Interviewer: How does a small helical protein grip a surface where greasy side chains lie among charges and exposed backbone groups? That is the problem posed by this site on a GNAT family N-acetyltransferase from Bacillaceae.

The target is: MNRQRGRKVLKTNRLNIRKMIESDKTNLLKIFSDPVAMEFYPDTKNEEETIRWINWTINNYDKFGVGLWVVESLKTGQFLGQCGIVPQKVDGEVQMEIGYTFIRQFWGNGYATEAAVACKDYGFSVLKLPRLISLIDPLNKASIKVAKRMGMTFEKSIEKWGKTIAIYAIDNK

The starting binder, 65 residues long, is: KEFDLFTKKEQKNIRYIARFAVKQLEKYKKTDPEMVQAILESFAELLDLTVDEVKEVIKEYKEEQ

A model of the two together, with the target as the first chain:
Amino acid sequence: MNRQRGRKVLKTNRLNIRKMIESDKTNLLKIFSDPVAMEFYPDTKNEEETIRWINWTINNYDKFGVGLWVVESLKTGQFLGQCGIVPQKVDGEVQMEIGYTFIRQFWGNGYATEAAVACKDYGFSVLKLPRLISLIDPLNKASIKVAKRMGMTFEKSIEKWGKTIAIYAIDNK
Amino acid sequence: KEFDLFTKKEQKNIRYIARFAVKQLEKYKKTDPEMVQAILESFAELLDLTVDEVKEVIKEYKEEQ
């Protein structure tokens, strides 16, 4: 059986990081329909909302040259989650955000940190970005740990999306 | 210019992102006019500029290169 896969972006010791494709819907639903994985988001996503997420993500590749990518096991091809670089406007300033969400089954293996570090290095070395941020609910301790492990520090809190959001940031040096 | 007529915040955003716009527009400009328009509209929204202002920013950035 032939399987279509998205174009490779980068890899790590354990991970392949590739562009998202429409057939990733079933695996993305494992994150988006899980209320535990989606605790710090307004709601879970159904199948239609997941398709819209995929289309939005693919359009970002064409529009901005960046977006969220699929993270999968290099050894087995197992879908693990998504991680990538997304443009954001913060207090009227354009920033590039590293975002990451993973299937709950695979939490606790260092995959989010490994993927986020790889995306950071890509953003600094290939995209030549002067800094990167992550926008994190201050109660989301797991995401804050990932931000700190990739070398980000707390910068400030802002009001965005009707709630308080912590900005974690790292400068390219 | 015309660059000096942008606000300081607009100038900072333009310096940060203009090269991405140039790269994506060059990729599609001869083959996909609908994508070119979509790219211009997306950067206009991100930069809080008009499409015409984005076009001018792109032109000036390319002339500096």
């Amino acid at each position: 059986m032939n399987r279509q896969r998205g174009r490779k972006v980068l890899k790590t010791n354990r991970l392949n990081i590739r562009k998202m494709i429409e057939s990733d819907k079933t695996n993305l639903l494992k994150i988006f329909s899980d209320p535990v994985a989606m605790e710090f988001y307004p709601d879970t996503k159904n199948e239609e909302e997941t398709i819209r997420w995929i289309n939005w993500t693919i359009n970002n590749y064409d529009k901005f040259g960046v977006g969220l990518w699929v993270v999968e096991s290099l050894k087995t091809g197992q879908f693990l989650g998504q991680c990538g670089i997304v443009p954001q406007k913060v207090d009227g300033e354009v920033q590039m955000e590293i975002g990451y969400t993973f299937i709950r089954q695979f939490w606790g293996n260092g995959y989010a940190t490994e993927a986020a570090v790889a995306c950071k290095d890509y953003g600094f070395s290939v995209l030549k970005l002067p800094r990167l941020i992550s926008l994190i609910d201050p109660l989301n301790k797991a995401s804050i740990k990932v931000a700190k492990r990739m070398g980000m520090t707390f910068e400030k809190s802002i009001e965005k999306w009707g709630k308080t959001i912590a900005i974690y940031a790292i400068d390219n040096k | 210019k015309e660059f000096d007529l942008f606000t300081k915040k607009e100038q900072k955003n333009i310096r940060y992102i203009a090269r991405f716009a140039v790269k994506q527009l060059e990729k599609y400009k001869k083959t996909d006019p609908e994508m070119v328009q979509a790219i211009l509209e997306s950067f206009a929204e991100l930069l809080d500029l008009t499409v015409d202002e984005v076009k001018e920013v792109i032109k000036e950035y390319k002339e500096e290169q």

Designer: Every structure and binding outcome here comes from computation, not experiment. In the starting model, the binder's first helix lays Tyr16 and Phe20 against a nonpolar stretch including target Val94, Met96 and Leu129, while its Asn13, Arg19 and Gln24 hydrogen-bond to target backbone. Its second helix brings Ser42, Phe43 and Leu46 to target Phe64.

Interviewer: Is predicted binding preserved, improved or reduced following the binder substitutions L40Y, S42F and L49M?

Designer: Improved, and this design becomes the current lead. Positions 40 and 49 have no lasting target contact before or after. Phe42 meets target Lys63 and Phe64, as serine does, but its ring plausibly covers more of the lysine's hydrocarbon stem and the neighboring aromatic. Binder Phe20 also gains Phe64, while Lys9 loses its backbone hydrogen bond to target Asp91. The three substitutions share the credit.

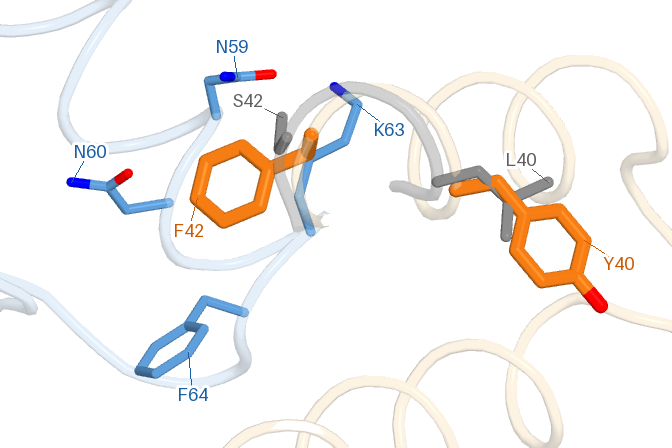
S42F and L40Y near target Lys63 and Phe64, with old side chains gray, new ones orange and target residues blue. Throughout, dashed lines are the polar contacts of just the one model drawn; a bond that most other predictions lack is treated as absent in the text.

Interviewer: Following F20H and L47A, how does the binder compare with the current lead?

Designer: It is predicted to bind far worse, with no reliable placement on the target. In the lead, Phe20 rests against target Phe64 and Leu129, and Leu47 only grazes target Lys89 and Val94. Histidine is smaller and more polar, probably a poor match for that greasy patch, though shortening Leu47 may contribute.

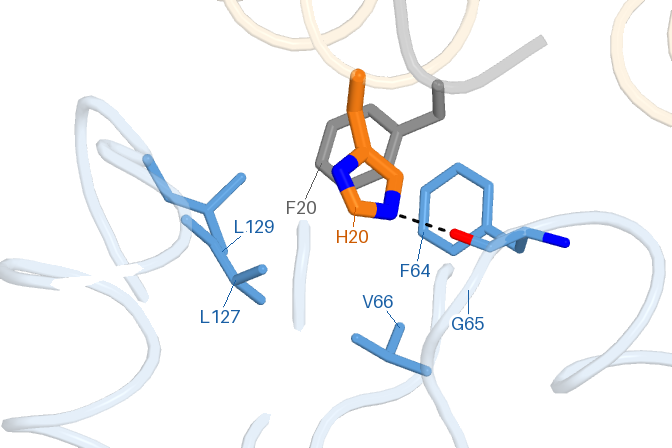
F20H beside target Phe64, Leu127 and Leu129.

Interviewer: Are K9R, Q24L and F42H predicted to strengthen or weaken binding?

Designer: To weaken it greatly, leaving the binding position uncertain. The lead's Gln24 hydrogen-bonds to the backbone of target Tyr61 and Asp62, which a leucine side chain cannot do. Histidine also makes position 42 more polar, and arginine alters the side chain lying against target Glu93. Any of them could be responsible.

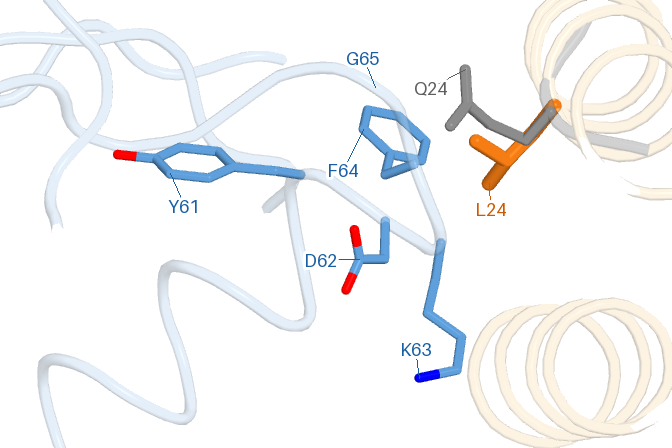
Q24L, laid onto the earlier design's pose, near target Tyr61, Asp62 and Phe64.

Interviewer: What happens to predicted binding with F20I, I39K and F43M?

Designer: It is sharply reduced, and no dependable complex emerges. Binder Phe20 and Phe43 both touch target Phe64 in the lead, so this design removes two rings around it. I39K also puts a positive charge where isoleucine leans on target Lys63, which may cause repulsion.

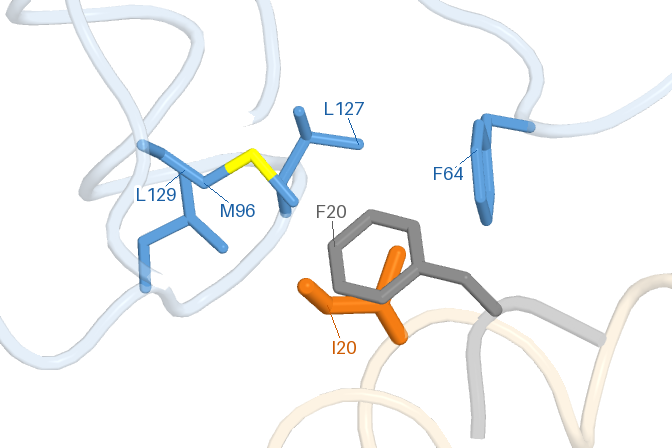
F20I among target Phe64, Met96 and Leu129.

Interviewer: How does a design with E10D and Y28M compare?

Designer: Its predicted binding is far worse, without a trustworthy pose. The lead's Glu10 only brushes target Gly92 and Glu93, and its Tyr28 only brushes target Asp62. Such faint contacts don't explain so large a loss.

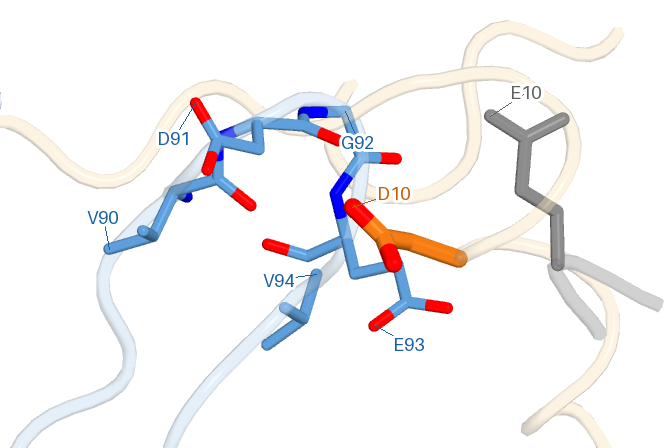
E10D, laid onto the earlier design's pose, near target Gly92 and Glu93.

Interviewer: Should N13K and I39R strengthen or weaken binding?

Designer: They are predicted to weaken it severely, and the binder finds no clear seat. Its Asn13 normally lies against target Glu93 and hydrogen-bonds to the backbone of Val94. Lysine might seem suited to the glutamate, but it gives up the short amide that makes that bond. Arg39, meanwhile, would bring like charge toward target Lys63.

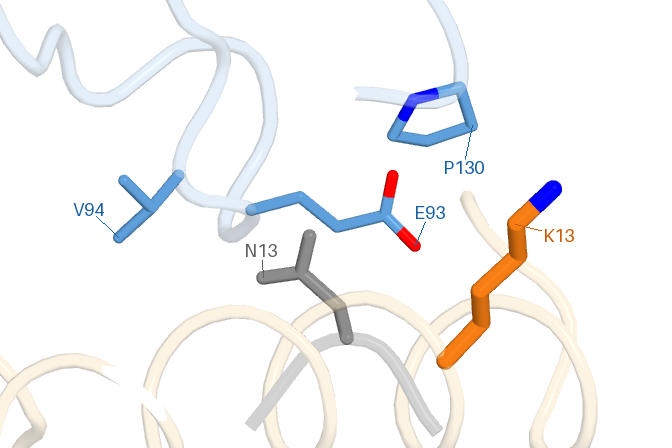
N13K, laid onto the earlier design's pose, beside target Glu93 and Val94.

Interviewer: Do F20M and L47G preserve, improve or reduce modelled binding?

Designer: They reduce it greatly, although the binder still docks. Met20 keeps target Phe64 but loses Leu129, suggesting that a flexible chain spans this patch less well than a ring. Gly47 gives up leucine's faint contacts and may loosen the helix, and neighboring Leu46 loses its backbone hydrogen bond to target Lys89. New contacts, including a salt bridge from binder Lys9 to target Glu93, don't compensate.

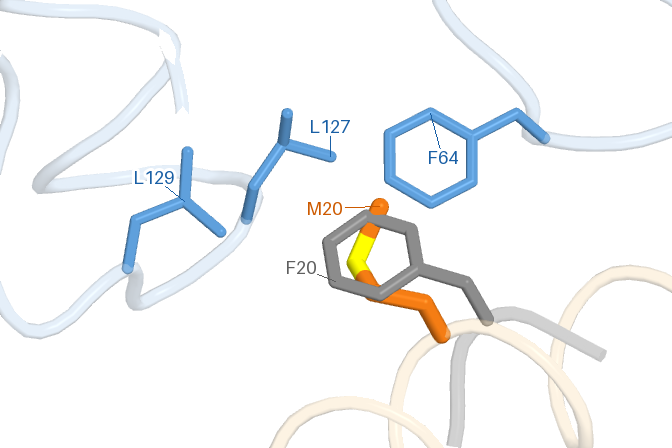
F20M near target Phe64, Leu127 and Leu129.

Interviewer: Where do K9N, R19Y and F20W leave the binder relative to the current lead?

Designer: Far behind in predicted binding, with its placement unresolved. The lead's Arg19 hydrogen-bonds to the backbone of target Leu127 and Lys128, and tyrosine cannot reproduce arginine's fan of donors. Tryptophan may be too bulky at position 20, and Asn9 removes a positive charge beside target Glu93.

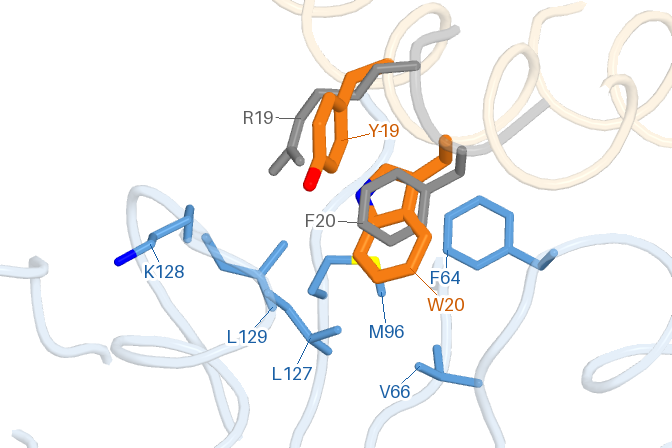
F20W and R19Y near target Phe64, Leu127, Lys128 and Leu129.

Interviewer: Are I17L, R19Y and F20Y expected to strengthen or weaken binding?

Designer: To weaken it drastically, again without a credible pose. Leucine reshapes the side chain touching target Val94, and Tyr20 adds a hydroxyl in nonpolar surroundings. Because Arg19 is replaced here too, this design cannot show whether tyrosine alone would be tolerated at position 20.

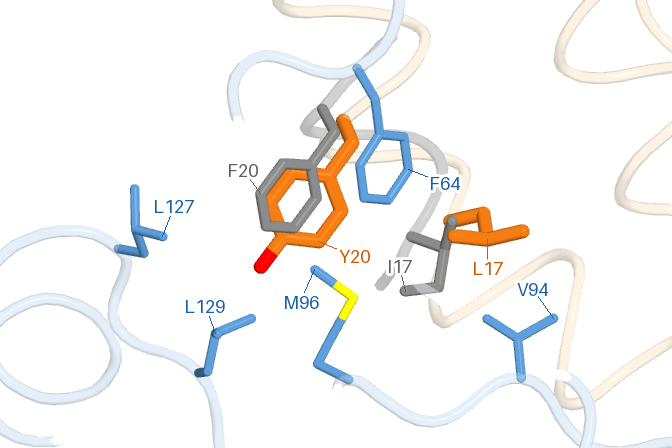
F20Y and I17L near target Phe64, Val94 and Leu129.

Interviewer: How does predicted binding respond to F20R and Q24I?

Designer: It drops steeply, and the model cannot settle the binder in place. Each substitution reverses the local chemistry: arginine brings charge to target Phe64 and Leu129, while isoleucine offers only hydrocarbon to the backbone of target Tyr61 and Asp62. Either mismatch could be enough.

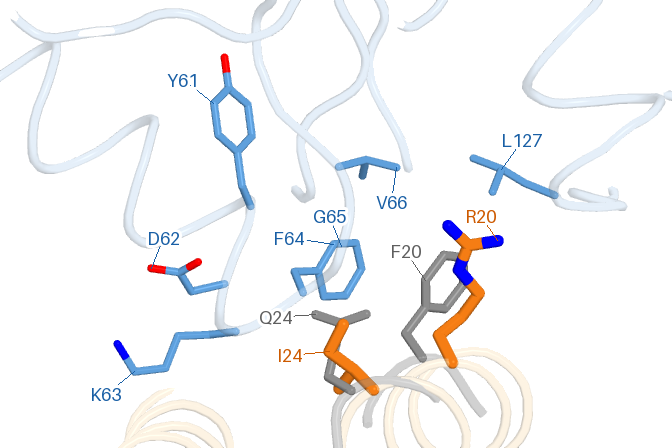
Q24I and F20R, laid onto the earlier design's pose, near target Tyr61, Asp62 and Phe64.

Interviewer: With Y28L, F42Y and L47A, how does the binder compare?

Designer: It is expected to bind far worse, and its pose is unreliable. Binder Tyr28 and Leu47 make only glancing contacts in the lead, while Phe42 lies against target Lys63 and Phe64. The added hydroxyl may fit badly there, but positions 28 and 47 also change in earlier designs that fare poorly, so the cause stays open.

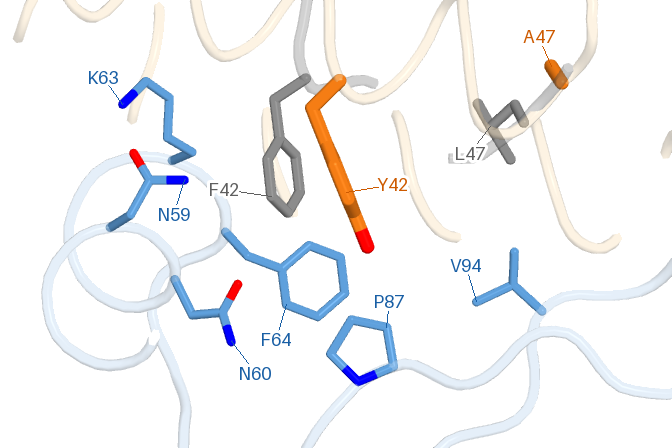
F42Y and L47A, laid onto the earlier design's pose, near target Lys63, Phe64 and Val94.

Interviewer: Do N13Q and Y40K strengthen or weaken the predicted interaction?

Designer: They weaken it greatly, though the binder stays docked. Gln13 keeps the hydrogen bond to target Val94 backbone but shifts its packing from Glu93 to Val94. Position 40 remains out of steady contact. Binder Ala38 and Leu46 lose target Lys63 and Pro87, respectively, while Lys9 and Tyr16 gain interactions. The longer amide may shift the binder, but the contacts only partly explain the loss.

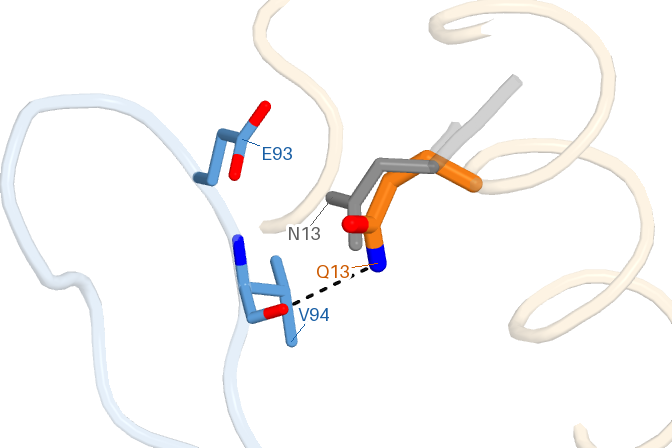
N13Q beside target Glu93 and Val94.

Interviewer: Is modelled binding preserved, improved or reduced following I17A and D52E?

Designer: Improved, so this design becomes the current lead, keeping Tyr40, Phe42 and Met49. Ala17 gives up isoleucine's contact with target Val94, and position 52, in the third helix, stays clear of the interface. Binder Tyr16 gains target Val94, Phe20 gains Met96, and Asn13 adds a backbone hydrogen bond to Gly92, while a few other contacts lapse. The smaller side chain may let its neighbors settle closer, although D52E could also contribute.

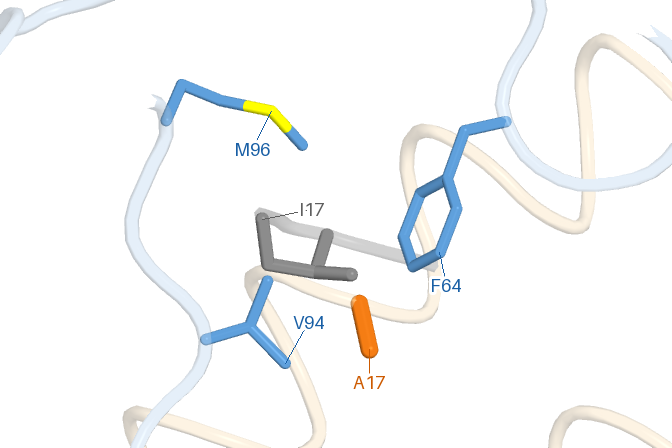
I17A near target Phe64, Val94 and Met96.

Interviewer: How do E2V, E26N and V54A fare against that lead?

Designer: The design is predicted to bind worse. None of these positions holds a target contact before or after. Yet binder Arg19 loses its hydrogen bond to target Lys128, and Phe43 loses Lys63, which Met35 picks up. An indirect effect through the binder's fold or charge is possible.

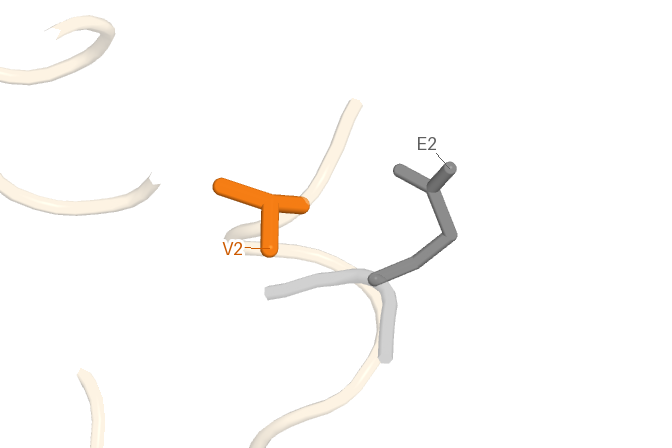
E2V, with no target residue close enough to be drawn.

Interviewer: Are A17I and F42S predicted to strengthen or weaken binding?

Designer: To weaken it. Both restore starting residues. Ile17 just skims target Val94 and Met96, and Ser42 still reaches Lys63 and Phe64. However, binder Phe20 loses target Phe64 and Phe43 loses Lys63, and a regained salt bridge from Lys12 to target Glu93 doesn't make up the difference. That fits a preference for a small residue at 17 and phenylalanine at 42, without separating the two.

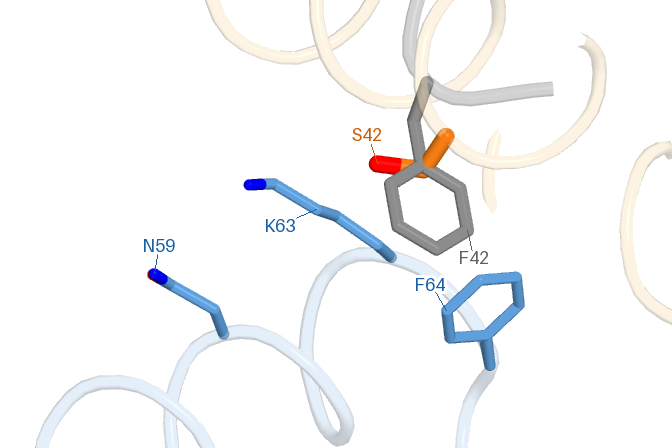
F42S beside target Asn59, Lys63 and Phe64.

Interviewer: What do N13Q, M35Q and F42A do to expected binding?

Designer: They reduce it greatly, though a pose remains. Gln13 keeps the bond to target Val94 but loses the one to Gly92, and Gln35 has only a faint touch on target Asp62, where methionine makes firmer contact. Ala42 retains its partners, yet binder Phe20 loses target Phe64, and Ile39 and Phe43 lose Lys63. As with Ser42, a small side chain here accompanies thinner packing nearby.

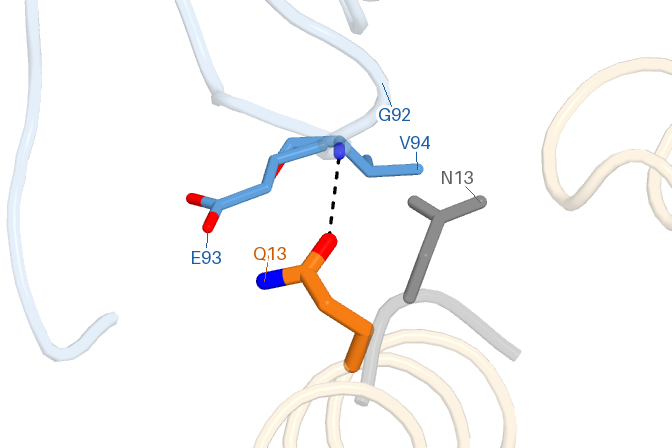
N13Q near target Gly92, Glu93 and Val94.

Interviewer: Following N13D and Q24N, how does the binder compare?

Designer: Its predicted binding is far worse, with no convincing docked position. Aspartate lacks the donor group of Asn13 and puts negative charge beside target Glu93. Asn24 keeps an amide but is one carbon shorter, perhaps too short to reach the backbone of target Tyr61 and Asp62.

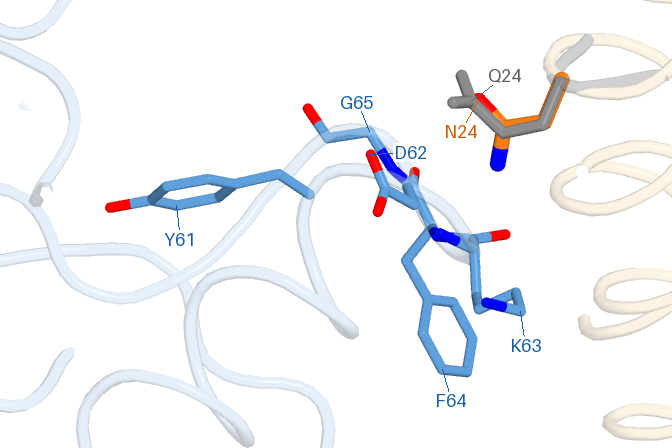
Q24N, laid onto the earlier design's pose, near target Tyr61, Asp62 and Lys63.

Interviewer: Would F20I and L46S strengthen or weaken binding?

Designer: They are predicted to weaken it severely, leaving the complex undefined. The lead's Phe20 touches target Phe64, Met96 and Leu129, and its Leu46 bridges Phe64 and Val94. Serine could in principle keep the backbone hydrogen bond to target Lys89, but both substitutions strip nonpolar surface from around Phe64.

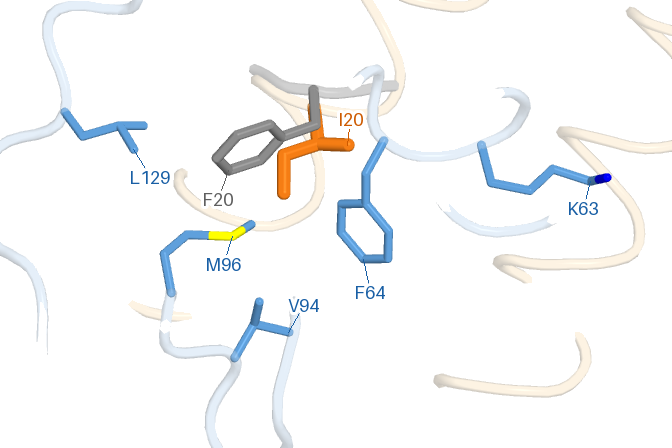
F20I, laid onto the earlier design's pose, among target Phe64, Met96 and Leu129.

Interviewer: Which design is best overall?

Designer: The one carrying I17A, L40Y, S42F, L49M and D52E. It is predicted to bind better than the starting binder, with a confidently modelled interface.

Its sequence is: KEFDLFTKKEQKNIRYAARFAVKQLEKYKKTDPEMVQAIYEFFAELLDMTVEEVKEVIKEYKEEQ

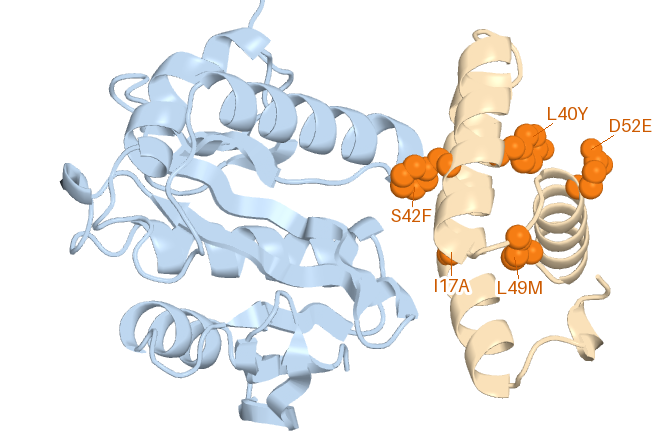
The whole final complex, with the target pale blue, the binder pale orange and side chains that differ from the start as orange spheres.

Interviewer: What does this target want from a binder?

Designer: The predictions favor nonpolar cover around target Phe64, supplied by binder Phe20, Phe42, Phe43 and Leu46, with Ile39 against target Lys63 and Tyr16 against Val94 and Pro130. Every design that replaces Phe20 does far worse. Around that patch, they favor side chains of the right length for hydrogen-bonding to target backbone: Asn13 to Gly92 and Val94, Arg19 to Leu127 and Lys128, and Gln24 to Tyr61 and Asp62. A small residue appears to suit binder position 17.

They argue against charge or added polarity at binder position 20, positive charge at 39, shrinking 42 or 46, and lengthening, shortening or removing the amides at 13 and 24. Even positions with little or no target contact cannot be assumed free to change. Since every design combines substitutions, each preference for a single position remains an inference.